# Mutating a minibinder against a Pseudomonas cold-shock protein

The target was a cold-shock protein from Pseudomonas.

Target sequence: MEKLTGTIKSFTVETSFRGSDYEAVVTPDNGGPDIKIKGSNLNPSLKPGEKVTYLTTTDPKGNRYYTLNS

Starting binder sequence: MSEILREVVRVIRSRPKLRRRFLVEGRENLREVIMSASNPSPEEAQALRNLLNIAAQGEEGREWAVDEVIKELRQ

Predicted structure:
Amino acid sequence: MEKLTGTIKSFTVETSFRGSDYEAVVTPDNGGPDIKIKGSNLNPSLKPGEKVTYLTTTDPKGNRYYTLNS
Amino acid sequence: MSEILREVVRVIRSRPKLRRRFLVEGRENLREVIMSASNPSPEEAQALRNLLNIAAQGEEGREWAVDEVIKELRQ
């Protein structure tokens, strides 16, 4: 389990029949390229400049996945 | 196993109707199965949405994550 921190660069919400989905572009605090994190939340309210924690995991083939821990 | 997926398993395991549906059709109807969970707590909803988030990033991620959850639910 890897909890990491970053800063929201952009945050977009798309509402559908099945609920609200979001797409966050996050600048990692420890450097590296911006990452795109998708998720679903009933009340997404993140704004550019806001600090967040996110989680990452890697499958056996080495592919990396991200999810917002908020 | 990923801590993210461990939390998903915990939520699904605690809901017998959801567990049965996930084992039967989780591979082909993932979103419908996940959204069928009634009245989830914010923590439960976040865990289930984390699975959908991984699945949204590509077919390989979806197959891996769903198969990991199914494997653990069978234990």
């Amino acid at each position: 389990m890897e909890k990491l921190t970053g800063t929201i660069k952009s945050f977009t919400v798309e509402t559908s029949f099945r609920g609200s989905d979001y797409e966050a572009v996050v600048t990692p605090d420890n450097g590296g390229p911006d990452i795109k994190i998708k998720g679903s939340n009933l009340n997404p309210s993140l704004k550019p400049g806001e600090k967040v924690t996110y989680l990452t995991t890697t499958d056996p083939k080495g592919n990396r996945y991200y999810t917002l821990n908020s | 196993m990923s801590e993210i997926l461990r939390e998903v398993v915990r939520v699904i395991r605690s809901r017998p109707k959801l567990r049965r549906r996930f084992l039967v059709e989780g591979r082909e109807n993932l979103r419908e199965v996940i959204m069928s969970a009634s009245n989830p707590s914010p923590e439960e909803a976040q865990a289930l949405r984390n699975l959908l988030n991984i699945a949204a990033q590509g077919e390989e991620g979806r197959e891996w994550a769903v198969d990991e959850v199914i494997k653990e639910l069978r234990q």

All structures and binding outcomes here were computed, not measured.

## p.Arg31Asn, p.Ile54Leu and p.Ala56Gly

This variant of the starting binder lost predicted affinity. Binder Arg31 had rested against target Arg18 and formed a salt bridge with target Asp21, while Ile54 lay on target Tyr65 and Ala56 grazed target Lys38. The variant could not be placed reliably, so the cause remained unclear.

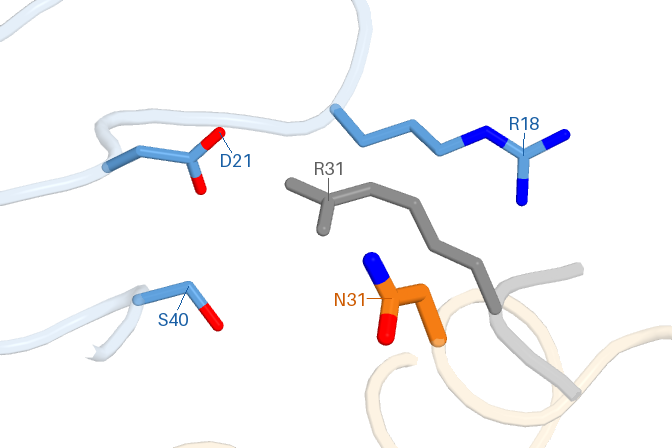
Binder p.Arg31Asn, with the old side chain gray, the new one orange, and target Arg18, Asp21 and Ser40 blue. Throughout, dashed lines are the polar contacts of just the one model drawn; the text counts only contacts that most of the models share.

## p.Arg31Lys

The p.Arg31Lys variant's predicted affinity was roughly maintained. Lysine preserved the positive charge in helix 3, but an uncertain model left open whether it still reached target Asp21. The starting design remained the current lead.

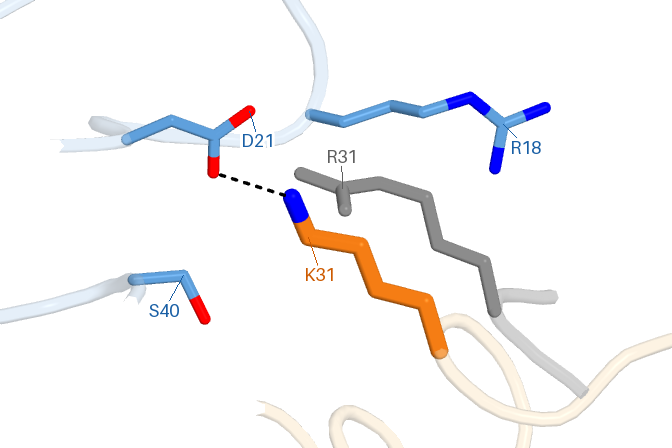
Binder p.Arg31Lys with target Arg18, Asp21 and Ser40.

## p.Met35Ala and p.Asn50Thr

With these mutations, predicted binding went down. Binder Met35 had made no lasting target contact, whereas Asn50, in helix 4, had hydrogen-bonded to target Thr67. Threonine may have fallen short of that partner, but no dependable structure emerged, and neither mutation was tested alone.

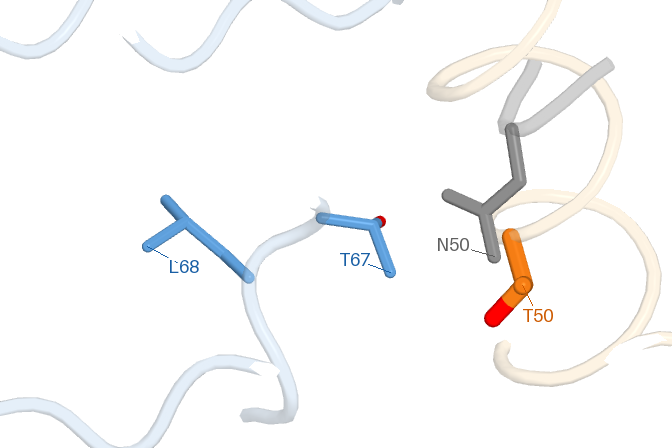
Binder p.Asn50Thr with target Thr67 and Leu68.

## p.Glu3Trp and p.Arg31Gln

This pair was predicted to make a looser binder than the current lead. Binder Glu3 had leaned on target Met1, and Arg31 had paired with target Asp21. Both replacements removed a charge, but the modelled complex was too uncertain to explain the loss.

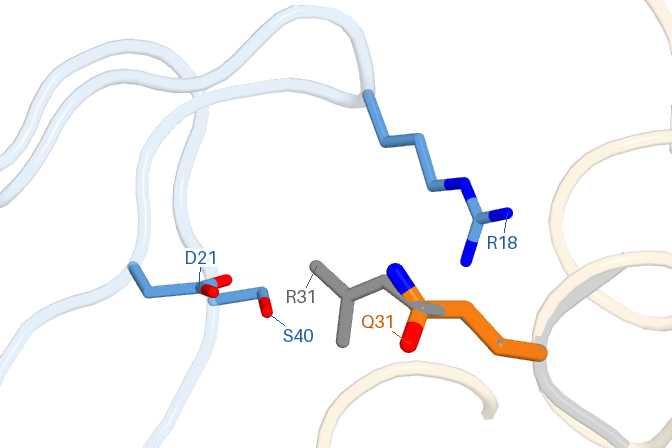
Binder p.Arg31Gln, superimposed on the earlier design's pose, with target Arg18, Asp21 and Ser40.

## p.Leu52Glu and p.Asn53Gln

In the modelled complex, this was a strongly affinity-enhancing change. Binder Leu52 had lacked a steady partner, but Glu52 hydrogen-bonded to the backbone of target Ser40. Binder Asn53 had touched target Gly39 and bonded to Thr67; the longer Gln53 stayed against Thr67 and bonded to the backbone of target Leu68.

Binder Ile54 and Ala56 also settled onto target Thr67 and Lys38, respectively. Exposed backbone offers partners for polar side chains, so the pair may have seated helix 4 more snugly. This design became the current lead.

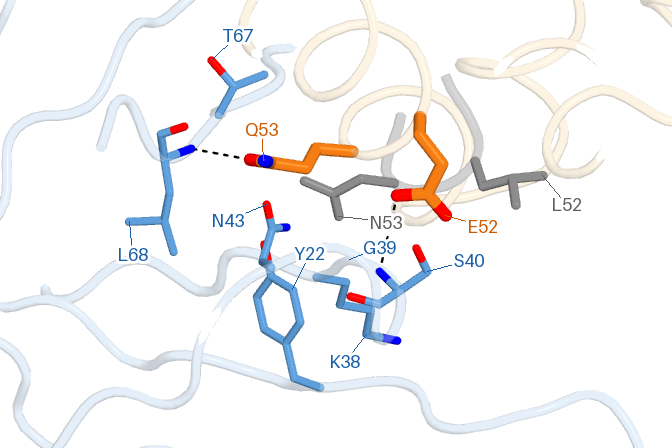
Binder p.Asn53Gln and p.Leu52Glu with target Gly39, Ser40, Thr67 and Leu68.

## p.Ser2Ala, p.Gln57Met and p.Glu60Asn

This variant lost predicted affinity. Binder Ala2 could not reproduce serine's hydrogen bond to target Thr57. Met57 lay against target Tyr65 and Tyr66 without glutamine's backbone bond, and Asn60 gave up the salt bridge to target Lys61 and the bond to Asn63. These polar losses may have added up.

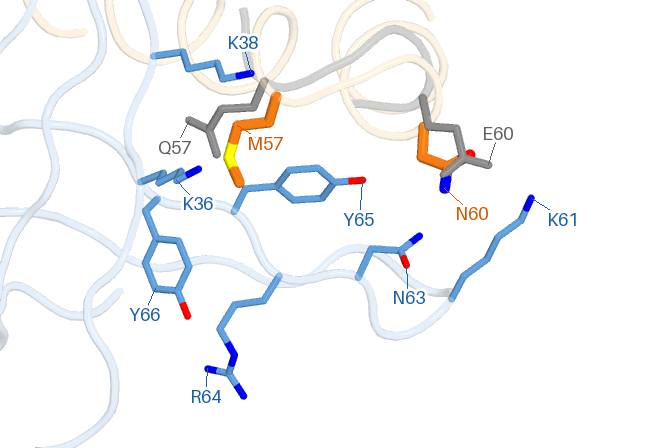
Binder p.Gln57Met and p.Glu60Asn with target Lys61, Asn63, Tyr65 and Tyr66.

## p.Glu3Val and p.Ile4Thr

This variant's computed affinity decreased sharply. In binder helix 1, Val3 still touched target Met1 but no longer bonded to its backbone. Thr4 only brushed target Leu55 and Thr57, where the larger, more hydrophobic isoleucine had nestled. Hydrogen bonds from binder Ser2 and Asn50 also vanished, suggesting that the disturbance spread.

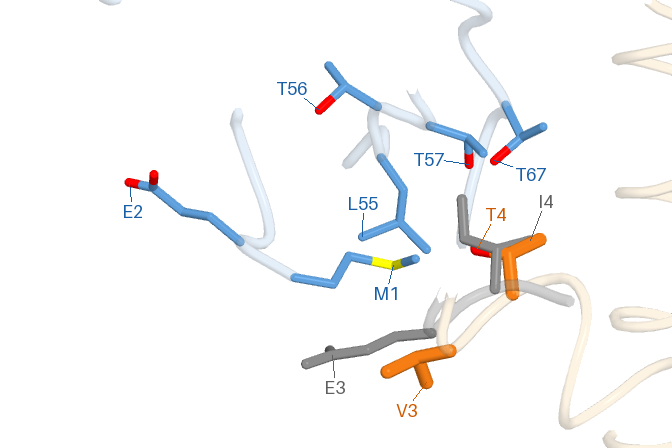
Binder p.Ile4Thr and p.Glu3Val with target Met1, Leu55 and Thr57.

## p.Gln46Glu, p.Glu52Asp and p.Gln53Leu

Predicted binding went down with these helix 4 mutations. The old residues had bonded to the target backbone at Ser40, Leu68 and Ser70. Now binder Glu46 merely touched target Asn69, Asp52 bonded to target Asn41, and Leu53 lay against target Leu42 and Thr67. The new contacts apparently did not make up for the old.

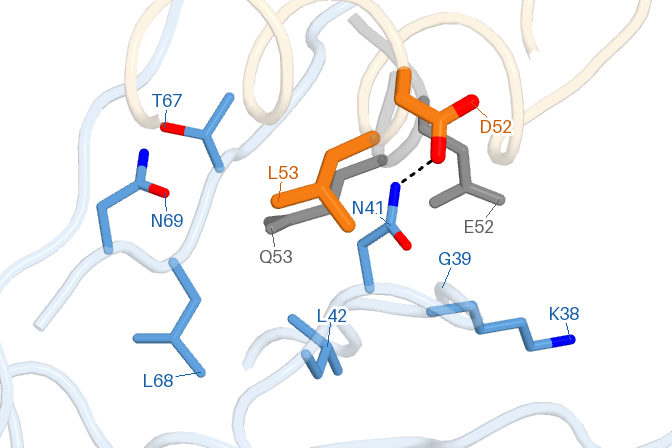
Binder p.Gln53Leu and p.Glu52Asp with target Asn41, Leu42, Thr67 and Leu68.

## p.Asn50Phe, p.Glu52Leu and p.Gln53Asp

These mutations were predicted to leave the binder looser than the current lead. Binder Asp53 found hydrogen bonds to target Tyr22, Ser40 and Thr67. However, Phe50 exchanged a bond to target Thr67 for purely nonpolar contact with Leu55 and Thr67, and Leu52 scarcely reached target Ser40. Those losses may have outweighed the gains.

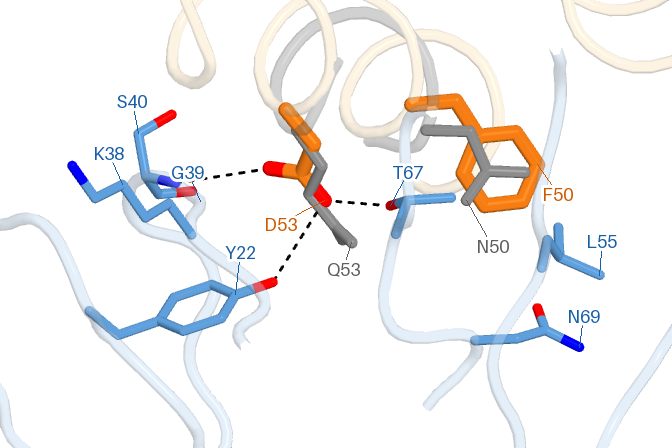
Binder p.Gln53Asp and p.Asn50Phe with target Tyr22, Ser40, Leu55 and Thr67.

## p.Arg31Ala and p.Glu52Phe

In the computed complex, this was a strongly affinity-reducing change. Binder Ala31 lost the salt bridge to target Asp21, and the Phe52 ring could not replace glutamate's hydrogen bond to the backbone of target Ser40. Either loss could have contributed.

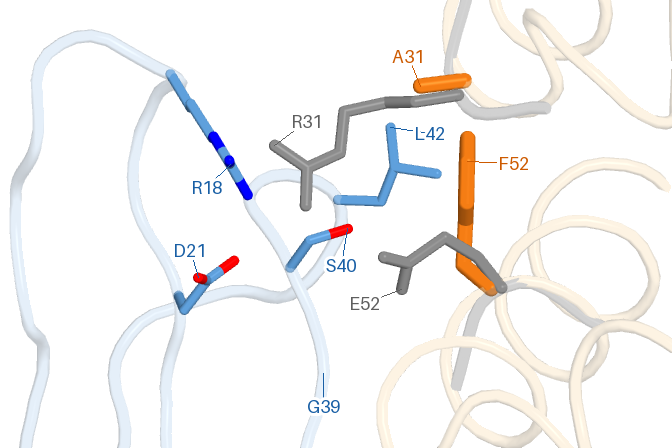
Binder p.Glu52Phe and p.Arg31Ala with target Arg18, Asp21 and Ser40.

## p.Ala56Arg

The p.Ala56Arg variant kept about the same predicted affinity. Like alanine, binder Arg56 touched target Lys38, and it added contact with Gly39 and a salt bridge to Asp21. The cost of immobilizing and dehydrating a long, charged side chain may have cancelled the benefit. The current lead was unchanged.

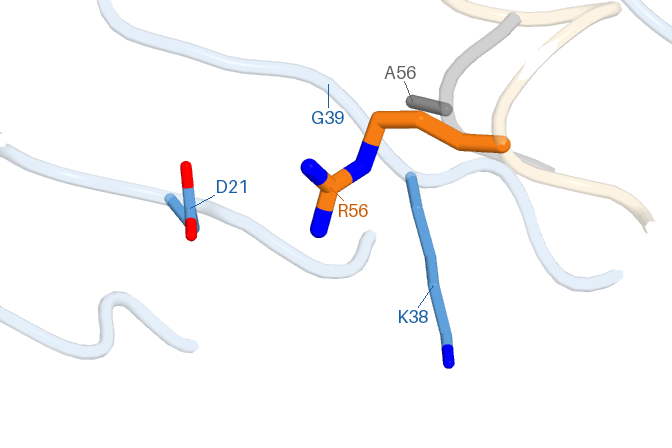
Binder p.Ala56Arg with target Asp21, Lys38 and Gly39.

## p.Ile4Val

The p.Ile4Val variant's predicted affinity decreased. One carbon smaller, binder Val4 reached target Leu55 but no longer Thr57. The bonds from binder Ser2 to target Thr57 and from binder Asn50 to target Thr67 also disappeared. As with threonine, this suggested that isoleucine's bulk supported the surrounding interface.

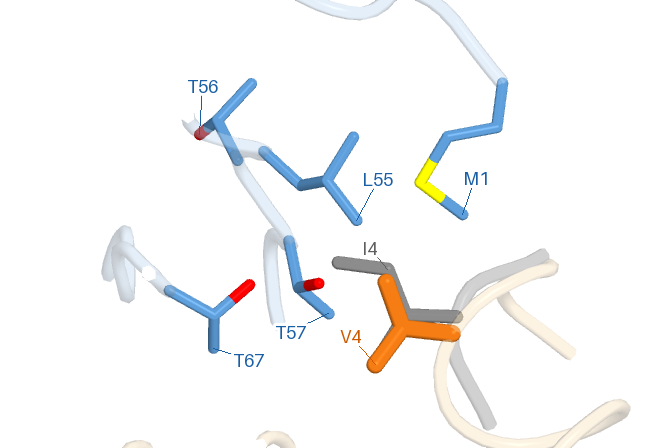
Binder p.Ile4Val with target Leu55, Thr57 and Thr67.

## p.Ile4Arg, p.Gln53Leu and p.Trp64Arg

Predicted binding went down steeply with this combination. Binder Trp64, in helix 5, had covered target Thr57 through Pro60 as well as Tyr65. Putting charges there and at binder position 4 plausibly spoiled hydrophobic packing, while Leu53 lacked glutamine's hydrogen-bonding amide. No trustworthy arrangement emerged to confirm this.

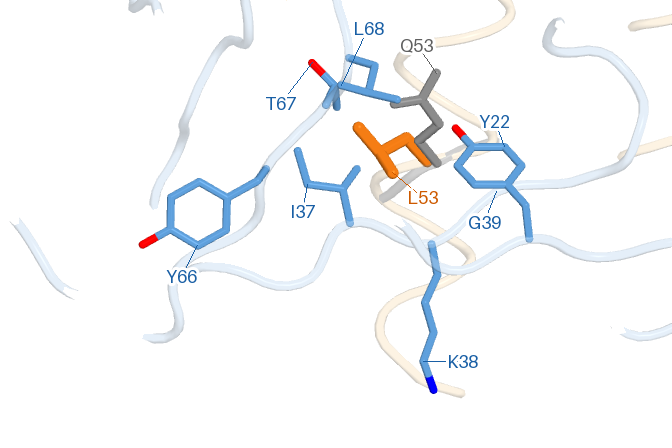
Binder p.Gln53Leu, superimposed on the earlier design's pose, with target Tyr22, Thr67 and Leu68.

## p.Val24Lys

This mutation was predicted to make the binder neither tighter nor looser. Binder position 24, in helix 2, had no persistent target contact as valine or lysine, which probably explained its tolerance. The mutation was not kept.

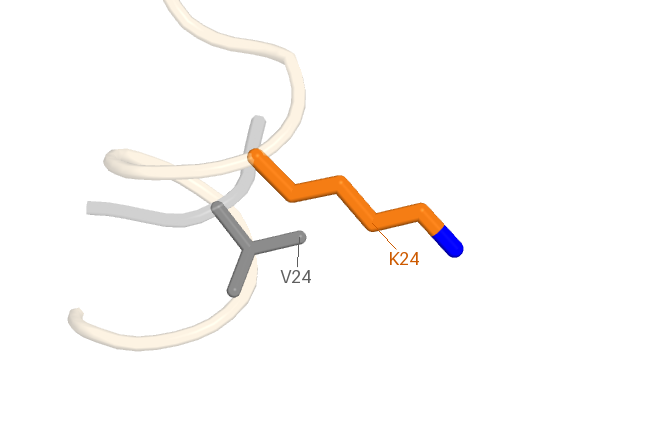
Binder p.Val24Lys, with no target residue near enough to draw.

## p.Glu60Asp

In the modelled complex, p.Glu60Asp was a roughly affinity-neutral change. The shorter binder side chain lost its salt bridge to target Lys61 and its hydrogen bond to Asn63. These links to the target's loop region apparently contributed little, perhaps because water competed for them. The current lead retained Glu60.

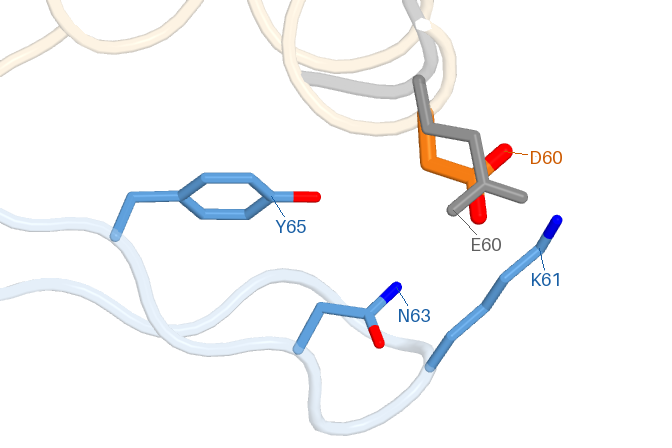
Binder p.Glu60Asp with target Lys61, Asn63 and Tyr65.

## p.Glu52Pro, p.Ile54His and p.Gln57Leu

This variant lost a great deal of predicted affinity. Binder Glu52 and Gln57 had bonded to the target backbone, and Ile54 had rested on target Tyr65 and Thr67. Proline, lacking a backbone amide hydrogen, may also have distorted helix 4, but the variant's placement was too doubtful to judge.

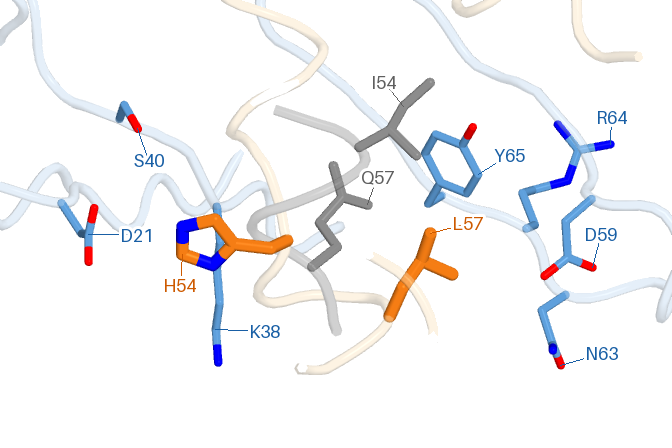
Binder p.Gln57Leu and p.Ile54His with target Lys38, Asn63 and Tyr65.

## p.Gln53Ser, p.Ala56Arg and p.Gln57Ala

This variant's predicted affinity increased. Binder Ser53 stayed against target Thr67 but bonded to the backbone of Lys38 instead of Leu68. Arg56 formed a salt bridge with target Asp21, and Ala57 kept contact with target Tyr65, although the backbone bonds from binder positions 52 and 57 were lost.

Since p.Ala56Arg alone had been neutral, the smaller neighbours presumably mattered, either directly or by accommodating the arginine. This design became the current lead.

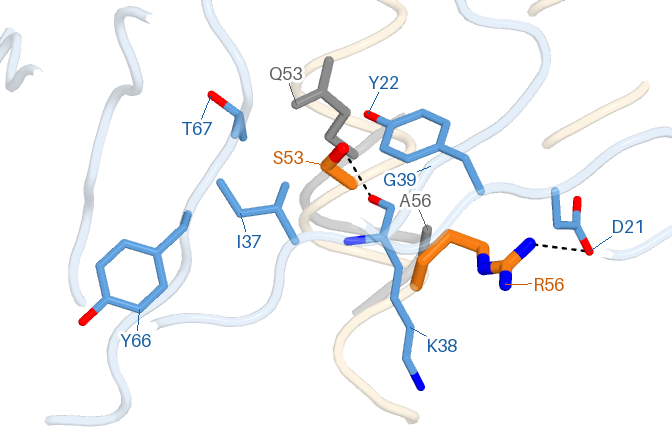
Binder p.Gln53Ser and p.Ala56Arg with target Asp21, Lys38 and Thr67.

## p.Arg31Tyr

With p.Arg31Tyr, predicted binding went up. Binder Arg31 had paired with target Asp21 but also sat near the positive charge of target Arg18. Neutral Tyr31 only grazed Arg18, and binder Glu52 gained contact with target Gly39. With binder Arg56 already engaging Asp21, the mutation may have relieved repulsion at little cost. It was kept.

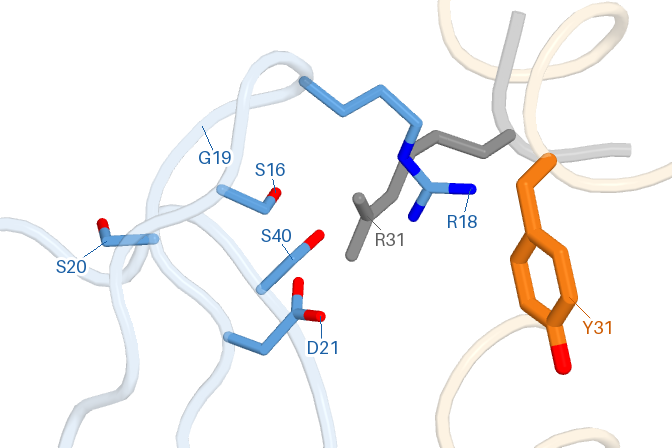
Binder p.Arg31Tyr with target Arg18, Asp21 and Ser40.

## What this target wants from a binder

The best design combined p.Arg31Tyr, p.Leu52Glu, p.Asn53Ser, p.Ala56Arg and p.Gln57Ala. It was predicted to bind far better than the start, through a confidently modelled interface.

Final binder sequence: MSEILREVVRVIRSRPKLRRRFLVEGRENLYEVIMSASNPSPEEAQALRNLESIARAGEEGREWAVDEVIKELRQ

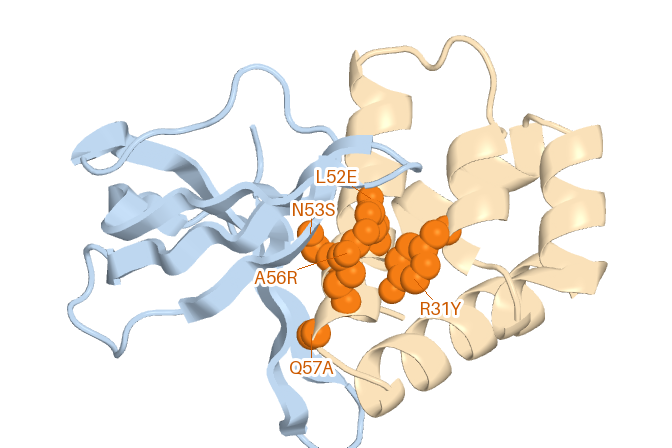
The final complex, with the target pale blue, the binder pale orange and side chains differing from the start as orange spheres.

The predictions favored substantial hydrophobic side chains on the target's strands: binder Ile4 on Leu55 and Thr57, and binder Ile54 and Trp64 around Tyr65. Of these, only position 4 was tested alone.

Along helix 4, they favored hydrogen-bonding side chains: Gln46 for the target backbone at Leu68 and Ser70, Asn50 for target Thr67, Glu52 for target Ser40, and Ser53 for the target backbone at Lys38. Target Asp21 was best served by binder Arg56, with small residues at 53 and 57 and an uncharged tyrosine at 31.

The predictions disfavored shrinking binder Ile4, along with combinations that put charges at positions 4 and 64 or nonpolar residues at 52. An added salt bridge alone did not ensure better predicted binding.